The surface this binder covers is a helical, largely hydrophobic stretch of a DUF2383 domain-containing protein from Bacillota. Methionines, valines and tryptophans make up most of it, with a few positively charged side chains alongside.

The target sequence is: MVEPDTIKLLRECDAGIKMGISSIEEVLEYVHEKKLYQCLSDCMEKHEKLEKEIQEILKEYQDEGKEPGMMAKGMSWVKTNVRLVWNESDATIADLITDGCNMGVKSLGRYLNEYPEAEWKVKEIARKLIRLEEKLAEDLRIYL

The starting design, an 81-residue minibinder, is: SGVEALYEQLANILIEQVYIIREFAKSDDEDKIKMAEKVVKQILEIVDEAEEKKETGASEEAVQELVDEAQRILEDLKAMQ

The two are predicted to dock like this:
């Protein structure tokens, strides 16, 4: 049976937002500048609000959502932690998170193209995520 | 699928390598520090190759070769612990 585009897009948003939250959580303890810490924390809170919206919609569809894939989580963790072995600088953190933002924007853009029949409110969640990732990448540029 | 299991295996091998090189980087042993520097570069190259292979739909055989390479590096690290 073919699943609706709405549910497929919603699952990918769920996986993407969980990955984003996890990625920020992983680096917060290494951040030196208070302003960078606040920038990342504020963005994580915005992701958590979207996660709640996603969970409410998933509940309406009686769908369990989607966890990030084990490879994606593992490779992200590896890249973060290997880059921090010698250099626990704010610039390294900004570089890592910016790469994650750019990958997220690319992936969400592809999903929006792939699932064109998705309900508008789920498409809008995907677009909010893209805007959050774009804004974070912009705000991090001064720390690169 | 078999390919997905190989990527998960690869990720686990690389994670284990990271834990070892963190300890090597903290040591006063010059050989361990040099090994950590070398393996950091190898890990990043393997991650890049893995991501490219996944995006292009590489064969199980190609992914297995990457797993085997990562496993050999892990064995070298364990021998120095």
């Amino acid at each position: 049976m073919v699943e609706p585009d709405t549910i497929k897009l919603l699952r990918e948003c769920d996986a993407g937002i969980k990955m984003g939250i996890s990625s920020i959580e992983e680096v917060l303890e290494y951040v030196h500048e208070k302003k960078l810490y606040q920038c990342l924390s504020d963005c994580m809170e915005k992701h958590e609000k979207l996660e709640k919206e996603i969970q409410e919609i998933l509940k309406e569809y009686q769908d369990e959502g989607k966890e990030p894939g084990m490879m994606a989580k593992g490779m992200s963790w590896v890249k973060t932690n290997v880059r921090l072995v010698w250099n626990e600088s704010d610039a390294t953190i900004a570089d890592l998170i910016t790469d994650g933002c750019n990958m997220g924007v690319k992936s969400l853009g592809r999903y929006l193209n792939e699932y064109p029949e998705a309900e508008w409110k789920v498409k809008e969640i995907a677009r909010k995520l893209i805007r959050l990732e774009e804004k974070l990448a912009e705000d991090l540029r001064i720390y690169l | 699928s078999g390919v997905e299991a190989l990527y998960e295996q690869l990720a686990n091998i690389l994670i284990e390598q990271v834990y070892i090189i963190r300890e090597f980087a903290k040591s006063d042993d010059e050989d361990k520090i040099k090994m950590a520097e070398k393996v950091v570069k190898q890990i990043l190259e393997i991650v890049d190759e893995a991501e490219e292979k996944k995006e292009t739909g590489a064969s199980e055989e190609a992914v297995q070769e990457l797993v085997d390479e990562a496993q050999r590096i892990l064995e070298d690290l364990k021998a120095m612990q």

The binder's first two helices lie along the target from M70 to W86. Every replacement is in the binder, and each design is compared with the parent, the best design so far. All structures and effects on binding described here are computed, not measured.

The first design combines I21V, V40I and E51D. I21, in helix 1, rests on the target's V85, while in helix 2, V40 meets V82 and E51 forms a salt bridge with K79. The set is predicted to be tolerated, without gain, so the parent stays. I40 reaches V82, V85 and W86, but the shorter V21 and D51 only graze their partners. Gains and losses may cancel.

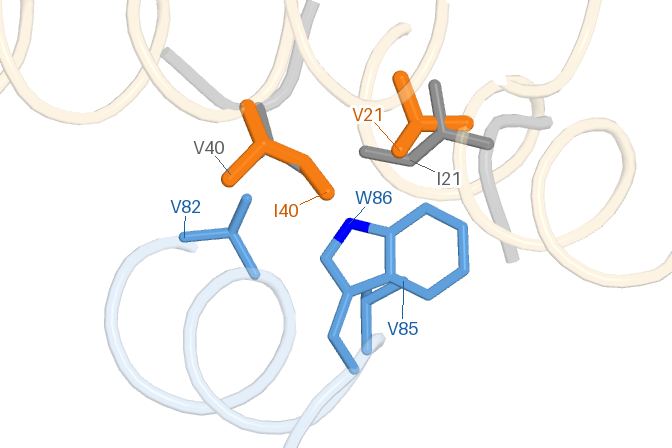
V40I and I21V near the target's V82, V85 and W86, with old side chains gray, new ones orange and target residues blue. In every panel, a dashed line is a polar contact in that particular model; only those that persist from model to model count as bonds in the text.

V40S puts a small hydroxyl-bearing side chain in place of the valine that contacts the target's V82. The modelled interface improves greatly, and this design becomes the parent. S40 lies against W86 and hydrogen-bonds to it, while the binder's R22 picks up V85. Tryptophan's mostly hydrophobic ring carries an NH that can donate a hydrogen bond. Serine can accept one, as valine and isoleucine side chains cannot, which probably explains the gain.

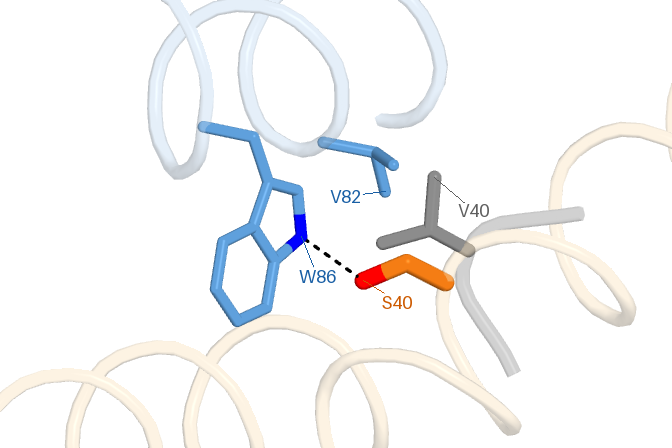
V40S with the target's V82 and W86.

Next come A11S, R22I and V39L together. In helix 1, A11 skims the target's M70, M71, G74 and M75, and R22 leans on V85; V39, in helix 2, has no lasting target contact. The combination is predicted to be advantageous, and all three pass into the new parent. S11 and I22 touch the target only lightly, and L39 stays clear. Elsewhere, the binder's I33 gains W86 and V47 gains V78, while I43 loses V82. A subtle shift in fit may be responsible, but no single replacement can take the credit.

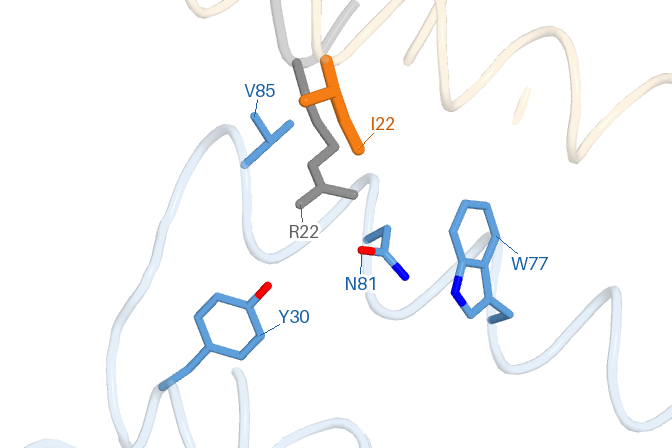
R22I beside the target's W77, N81 and V85.

E51F exchanges the glutamate paired with the target's K79 for an aromatic ring. The modelled interface holds about level, and the parent is kept. F51 settles against M71, M75 and M103, and the binder's D48 takes over the salt bridge. That substitute pairing, with the new hydrophobic contact, may offset the loss.

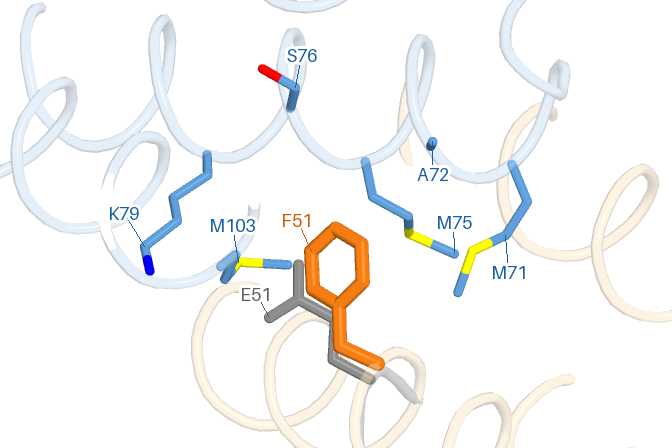
E51F among the target's M71, M75, K79 and M103.

In helix 1, I15 sits against the target's W77, and I15L moves its branch point. This is predicted to be tolerated but no better, so I15 remains. Leucine keeps the contact, suggesting that the ring accepts more than one hydrophobic shape.

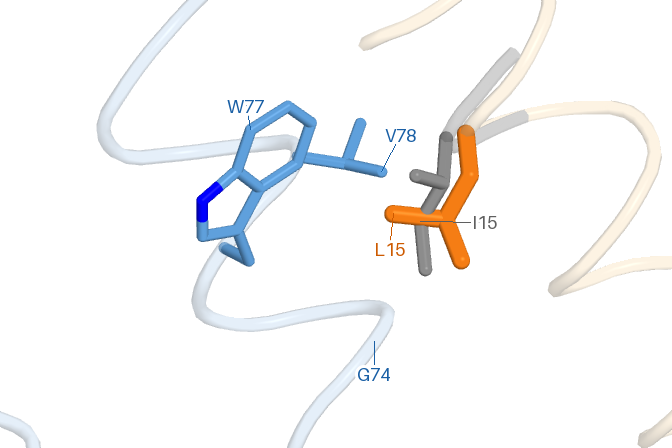
I15L near the target's G74, W77 and V78.

E8L, Y19D and A25F span helix 1, where the old residues contact the target's M70, W77 and W86, respectively. The modelled interface deteriorates sharply, and none is kept. L8 and D19 hardly reach their partners, while F25 presses on V85 and W86. Lost cover over W77, a charge beside its ring or crowding at position 25 could each contribute; this design cannot separate them.

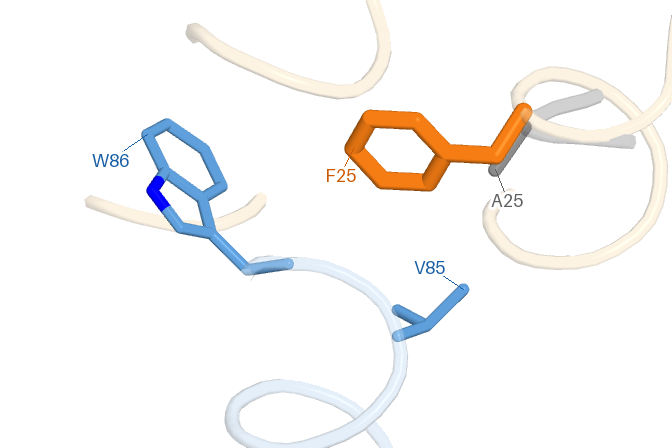
A25F next to the target's V85 and W86.

S11R brings a long, charged side chain to a position that brushes the target's M70, M71 and M75. It is predicted to be severely damaging and is dropped. The binder can no longer be placed reliably, so its contacts are unknown. Alanine and serine both fit here, which suggests that arginine is too large, or too highly charged, for the gap.

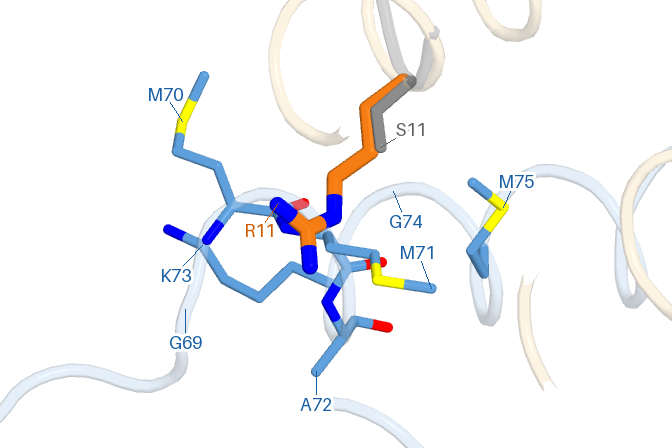
S11R laid onto the parent's pose, near the target's M70, M71, G74 and M75.

L44M alters the helix 2 leucine lying across the target's K79, V82 and R83. The modelled interface is little changed, and the parent stands. Methionine keeps the same partners, though the binder's V47 loses V78. Either side chain presumably suits the valine and the hydrocarbon stems of lysine and arginine.

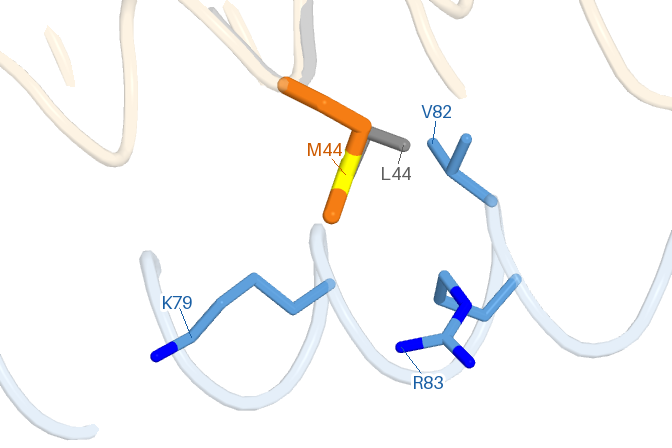
L44M with the target's K79, V82 and R83.

Y19F removes the hydroxyl from a helix 1 tyrosine that rests on the target's W77. The prediction is neutral, leaving Y19 in place. F19 still meets W77, so the ring probably matters more than the hydroxyl.

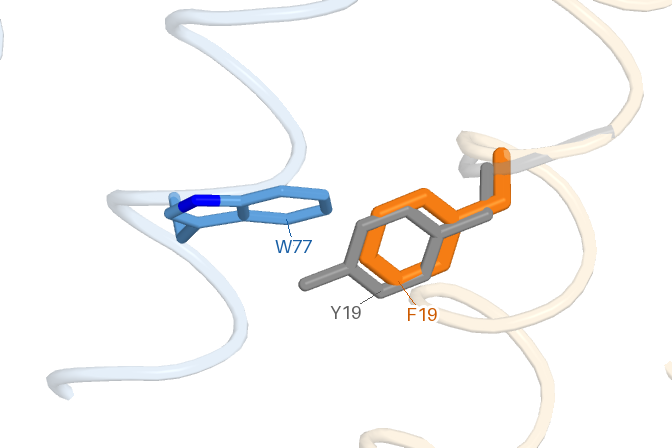
Y19F beside the target's W77.

Another design groups Y7F and I15V in helix 1 with E37D in helix 2, at residues touching the target's M71, W77 and W86, respectively. Together they are predicted to be tolerated, with no benefit to carry forward. Each smaller side chain retains its partner, apparently because the trimmed atoms contribute little.

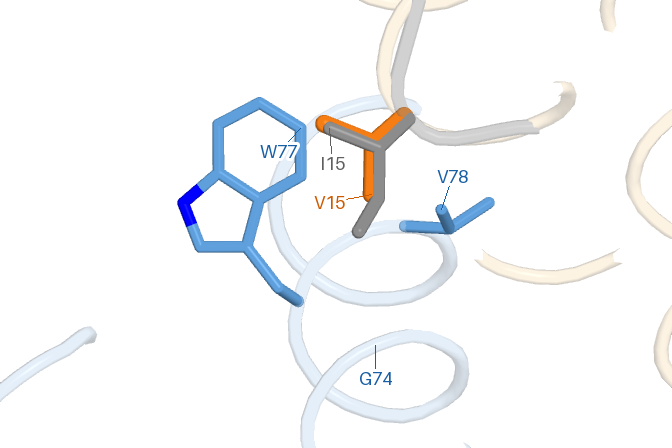
I15V with the target's G74, W77 and V78.

V47A shortens a helix 2 residue that contacts the target's M75, V78 and K79. The modelled interface neither improves nor deteriorates appreciably, and V47 stays. Alanine retains only K79, but the binder's E51 now meets M75 and D48 pairs with K79. These neighbours may make up the difference.

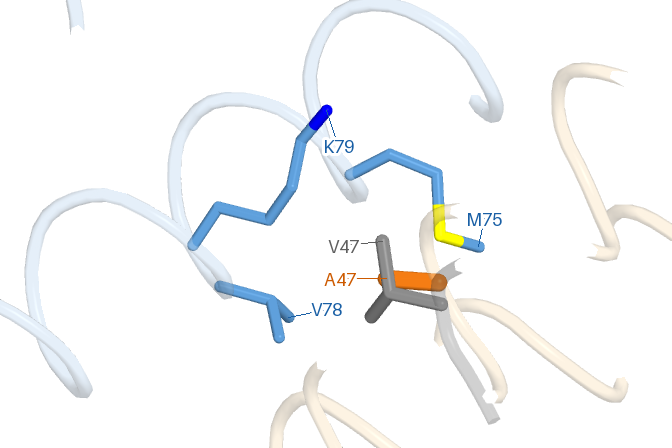
V47A facing the target's M75, V78 and K79.

L10A, A36K and A50E arrive together. L10, in helix 1, lies on the target's M75; in helix 2, A36 meets W86 and A50 grazes M71 and M75. The predicted damage is large, and the parent is retained. A10 loses steady contact, E50 sits against M75, and K36 meets V85. Although the binder's K41 gains W86, A25 and I33 lose it, and the S40 hydrogen bond disappears. Disruption around W86 and poorer hydrophobic cover of M75 are both plausible causes, with no one replacement isolated.

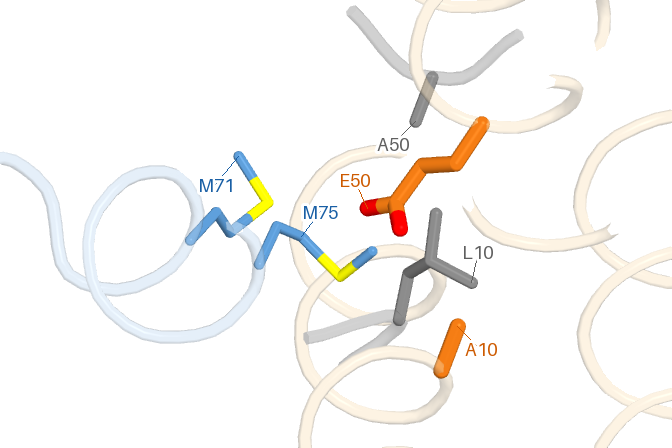
A50E and L10A near the target's M71 and M75.

E51D, now on its own, shortens the acid that pairs with the target's K79. It is predicted to be tolerated, and the parent is unchanged. D51 makes only glancing contact with M71, M75 and K79, and the binder's V47 loses K79. As with phenylalanine here, losing this particular salt bridge seems to cost little.

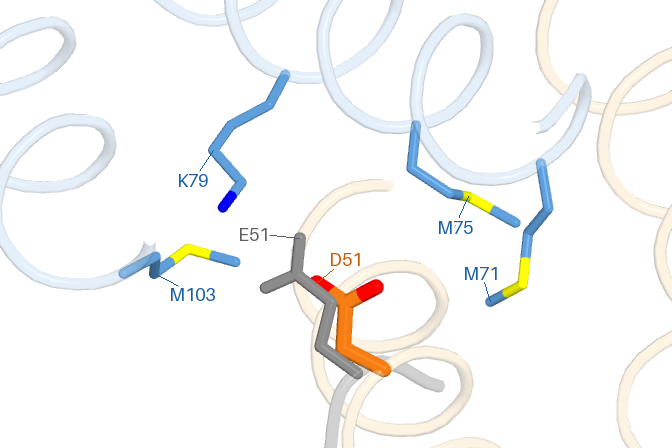
E51D among the target's M71, M75, K79 and M103.

E37Y places an aromatic ring where a helix 2 glutamate touches the target's W86. The modelled interface stays much the same, so E37 is retained. Tyrosine also contacts W86, but the meeting of two rings brings no evident reward.

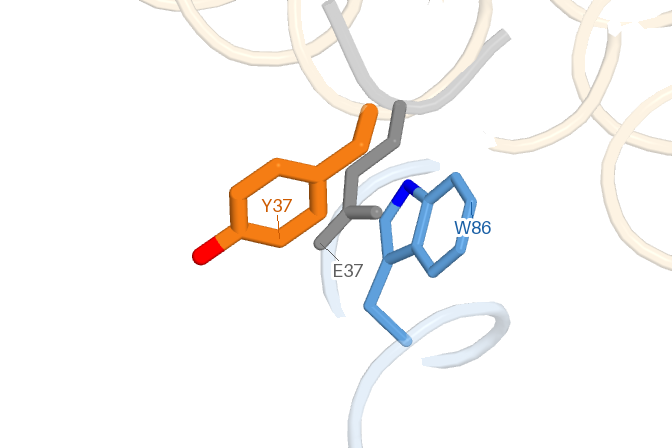
E37Y beside the target's W86.

I33V takes a carbon from another helix 2 neighbour of the target's W86. No real change is predicted, and the parent carries on. Valine preserves the contact, so the extra carbon is probably dispensable.

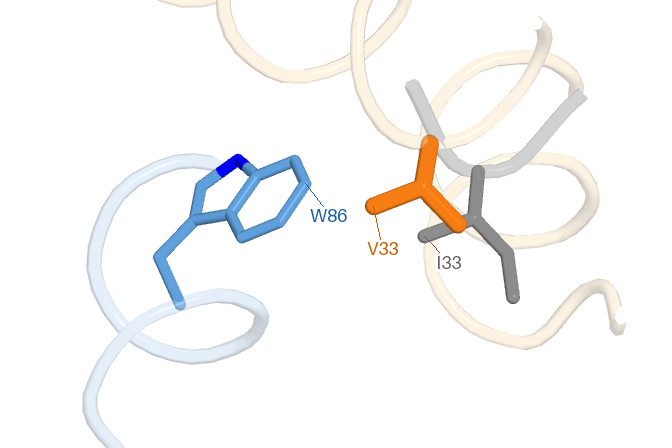
I33V with the target's W86.

E37Q swaps the acid beside the target's W86 for a neutral amide. This is predicted to be tolerated, without displacing the parent. Glutamine touches W86 just as glutamate, aspartate and tyrosine do, suggesting that this position demands no particular charge or shape.

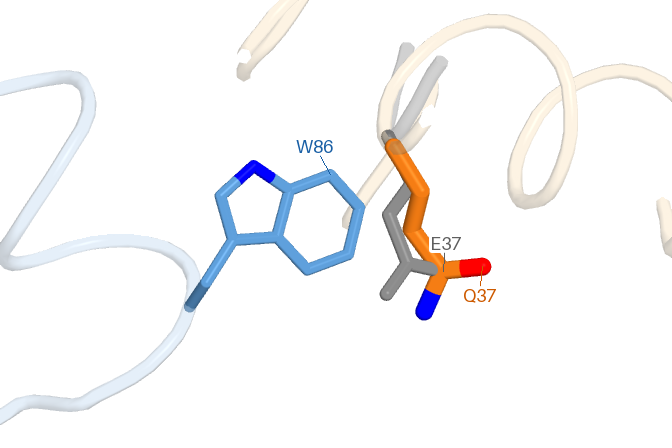
E37Q next to the target's W86.

A25D introduces a carboxylate where a helix 1 alanine rests on the target's W86. The modelled interface deteriorates markedly, and the replacement is discarded. No dependable binding pose emerges. A likely reason is that aspartate adds both bulk and a poorly solvated charge against the ring. The earlier setback that included A25F is consistent with tight space here, but does not prove it.

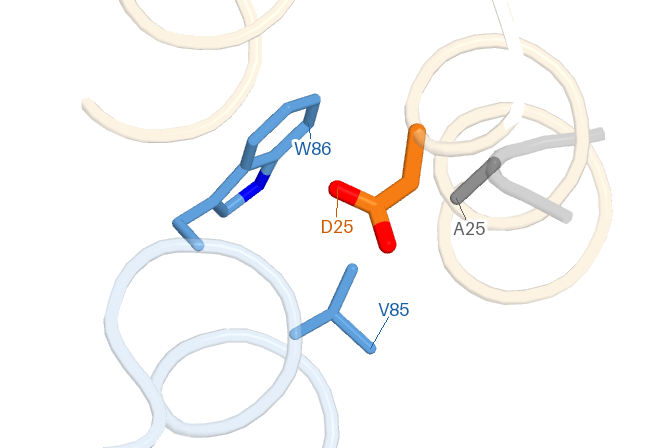
A25D near the target's V85 and W86.

The best design overall carries V40S plus A11S, R22I and V39L. Its interface is modelled with confidence, and it is predicted to bind far better than the start.

Its sequence is: SGVEALYEQLSNILIEQVYIIIEFAKSDDEDKIKMAEKLSKQILEIVDEAEEKKETGASEEAVQELVDEAQRILEDLKAMQ

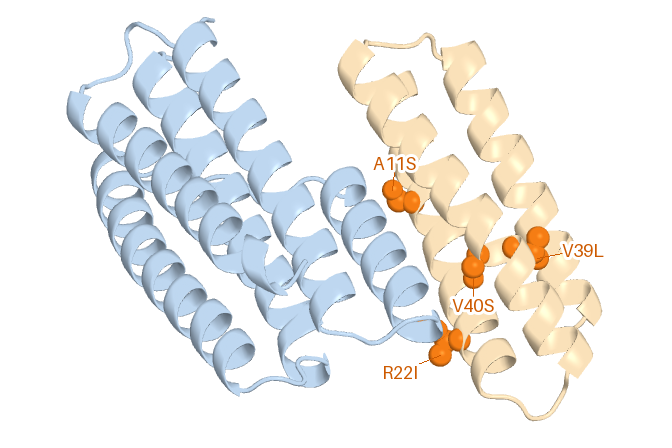
The whole final complex, with the target pale blue, the binder pale orange and side chains that differ from the start as orange spheres.

The predictions favor a binder that covers the target's hydrophobic ridge and offers W86 a well-placed hydrogen bond. Serine at binder position 40 is the clearest gain, with A25, I33, A36 and E37 surrounding the same tryptophan. Along the ridge, the binder's Y7 meets M71, L10 and L14 cover M75, and I15, V18 and Y19 cover W77, while L44 and V47 span V78 to R83. Similar hydrophobic side chains appear interchangeable at positions 15, 33 and 44, and either tyrosine or phenylalanine serves at 7 and 19.

Position 37 is permissive, and so is 51, despite its salt bridge with the target's K79. The binder's E55 pairs with the target's K106 and R110, though its contribution is untested. Above all, the predictions favor keeping positions 11 and 25 small and uncharged. More tentatively, because the evidence comes from combined replacements, they argue against shrinking L10 or putting charges at 19, 36 and 50, where the binder faces methionine and tryptophan.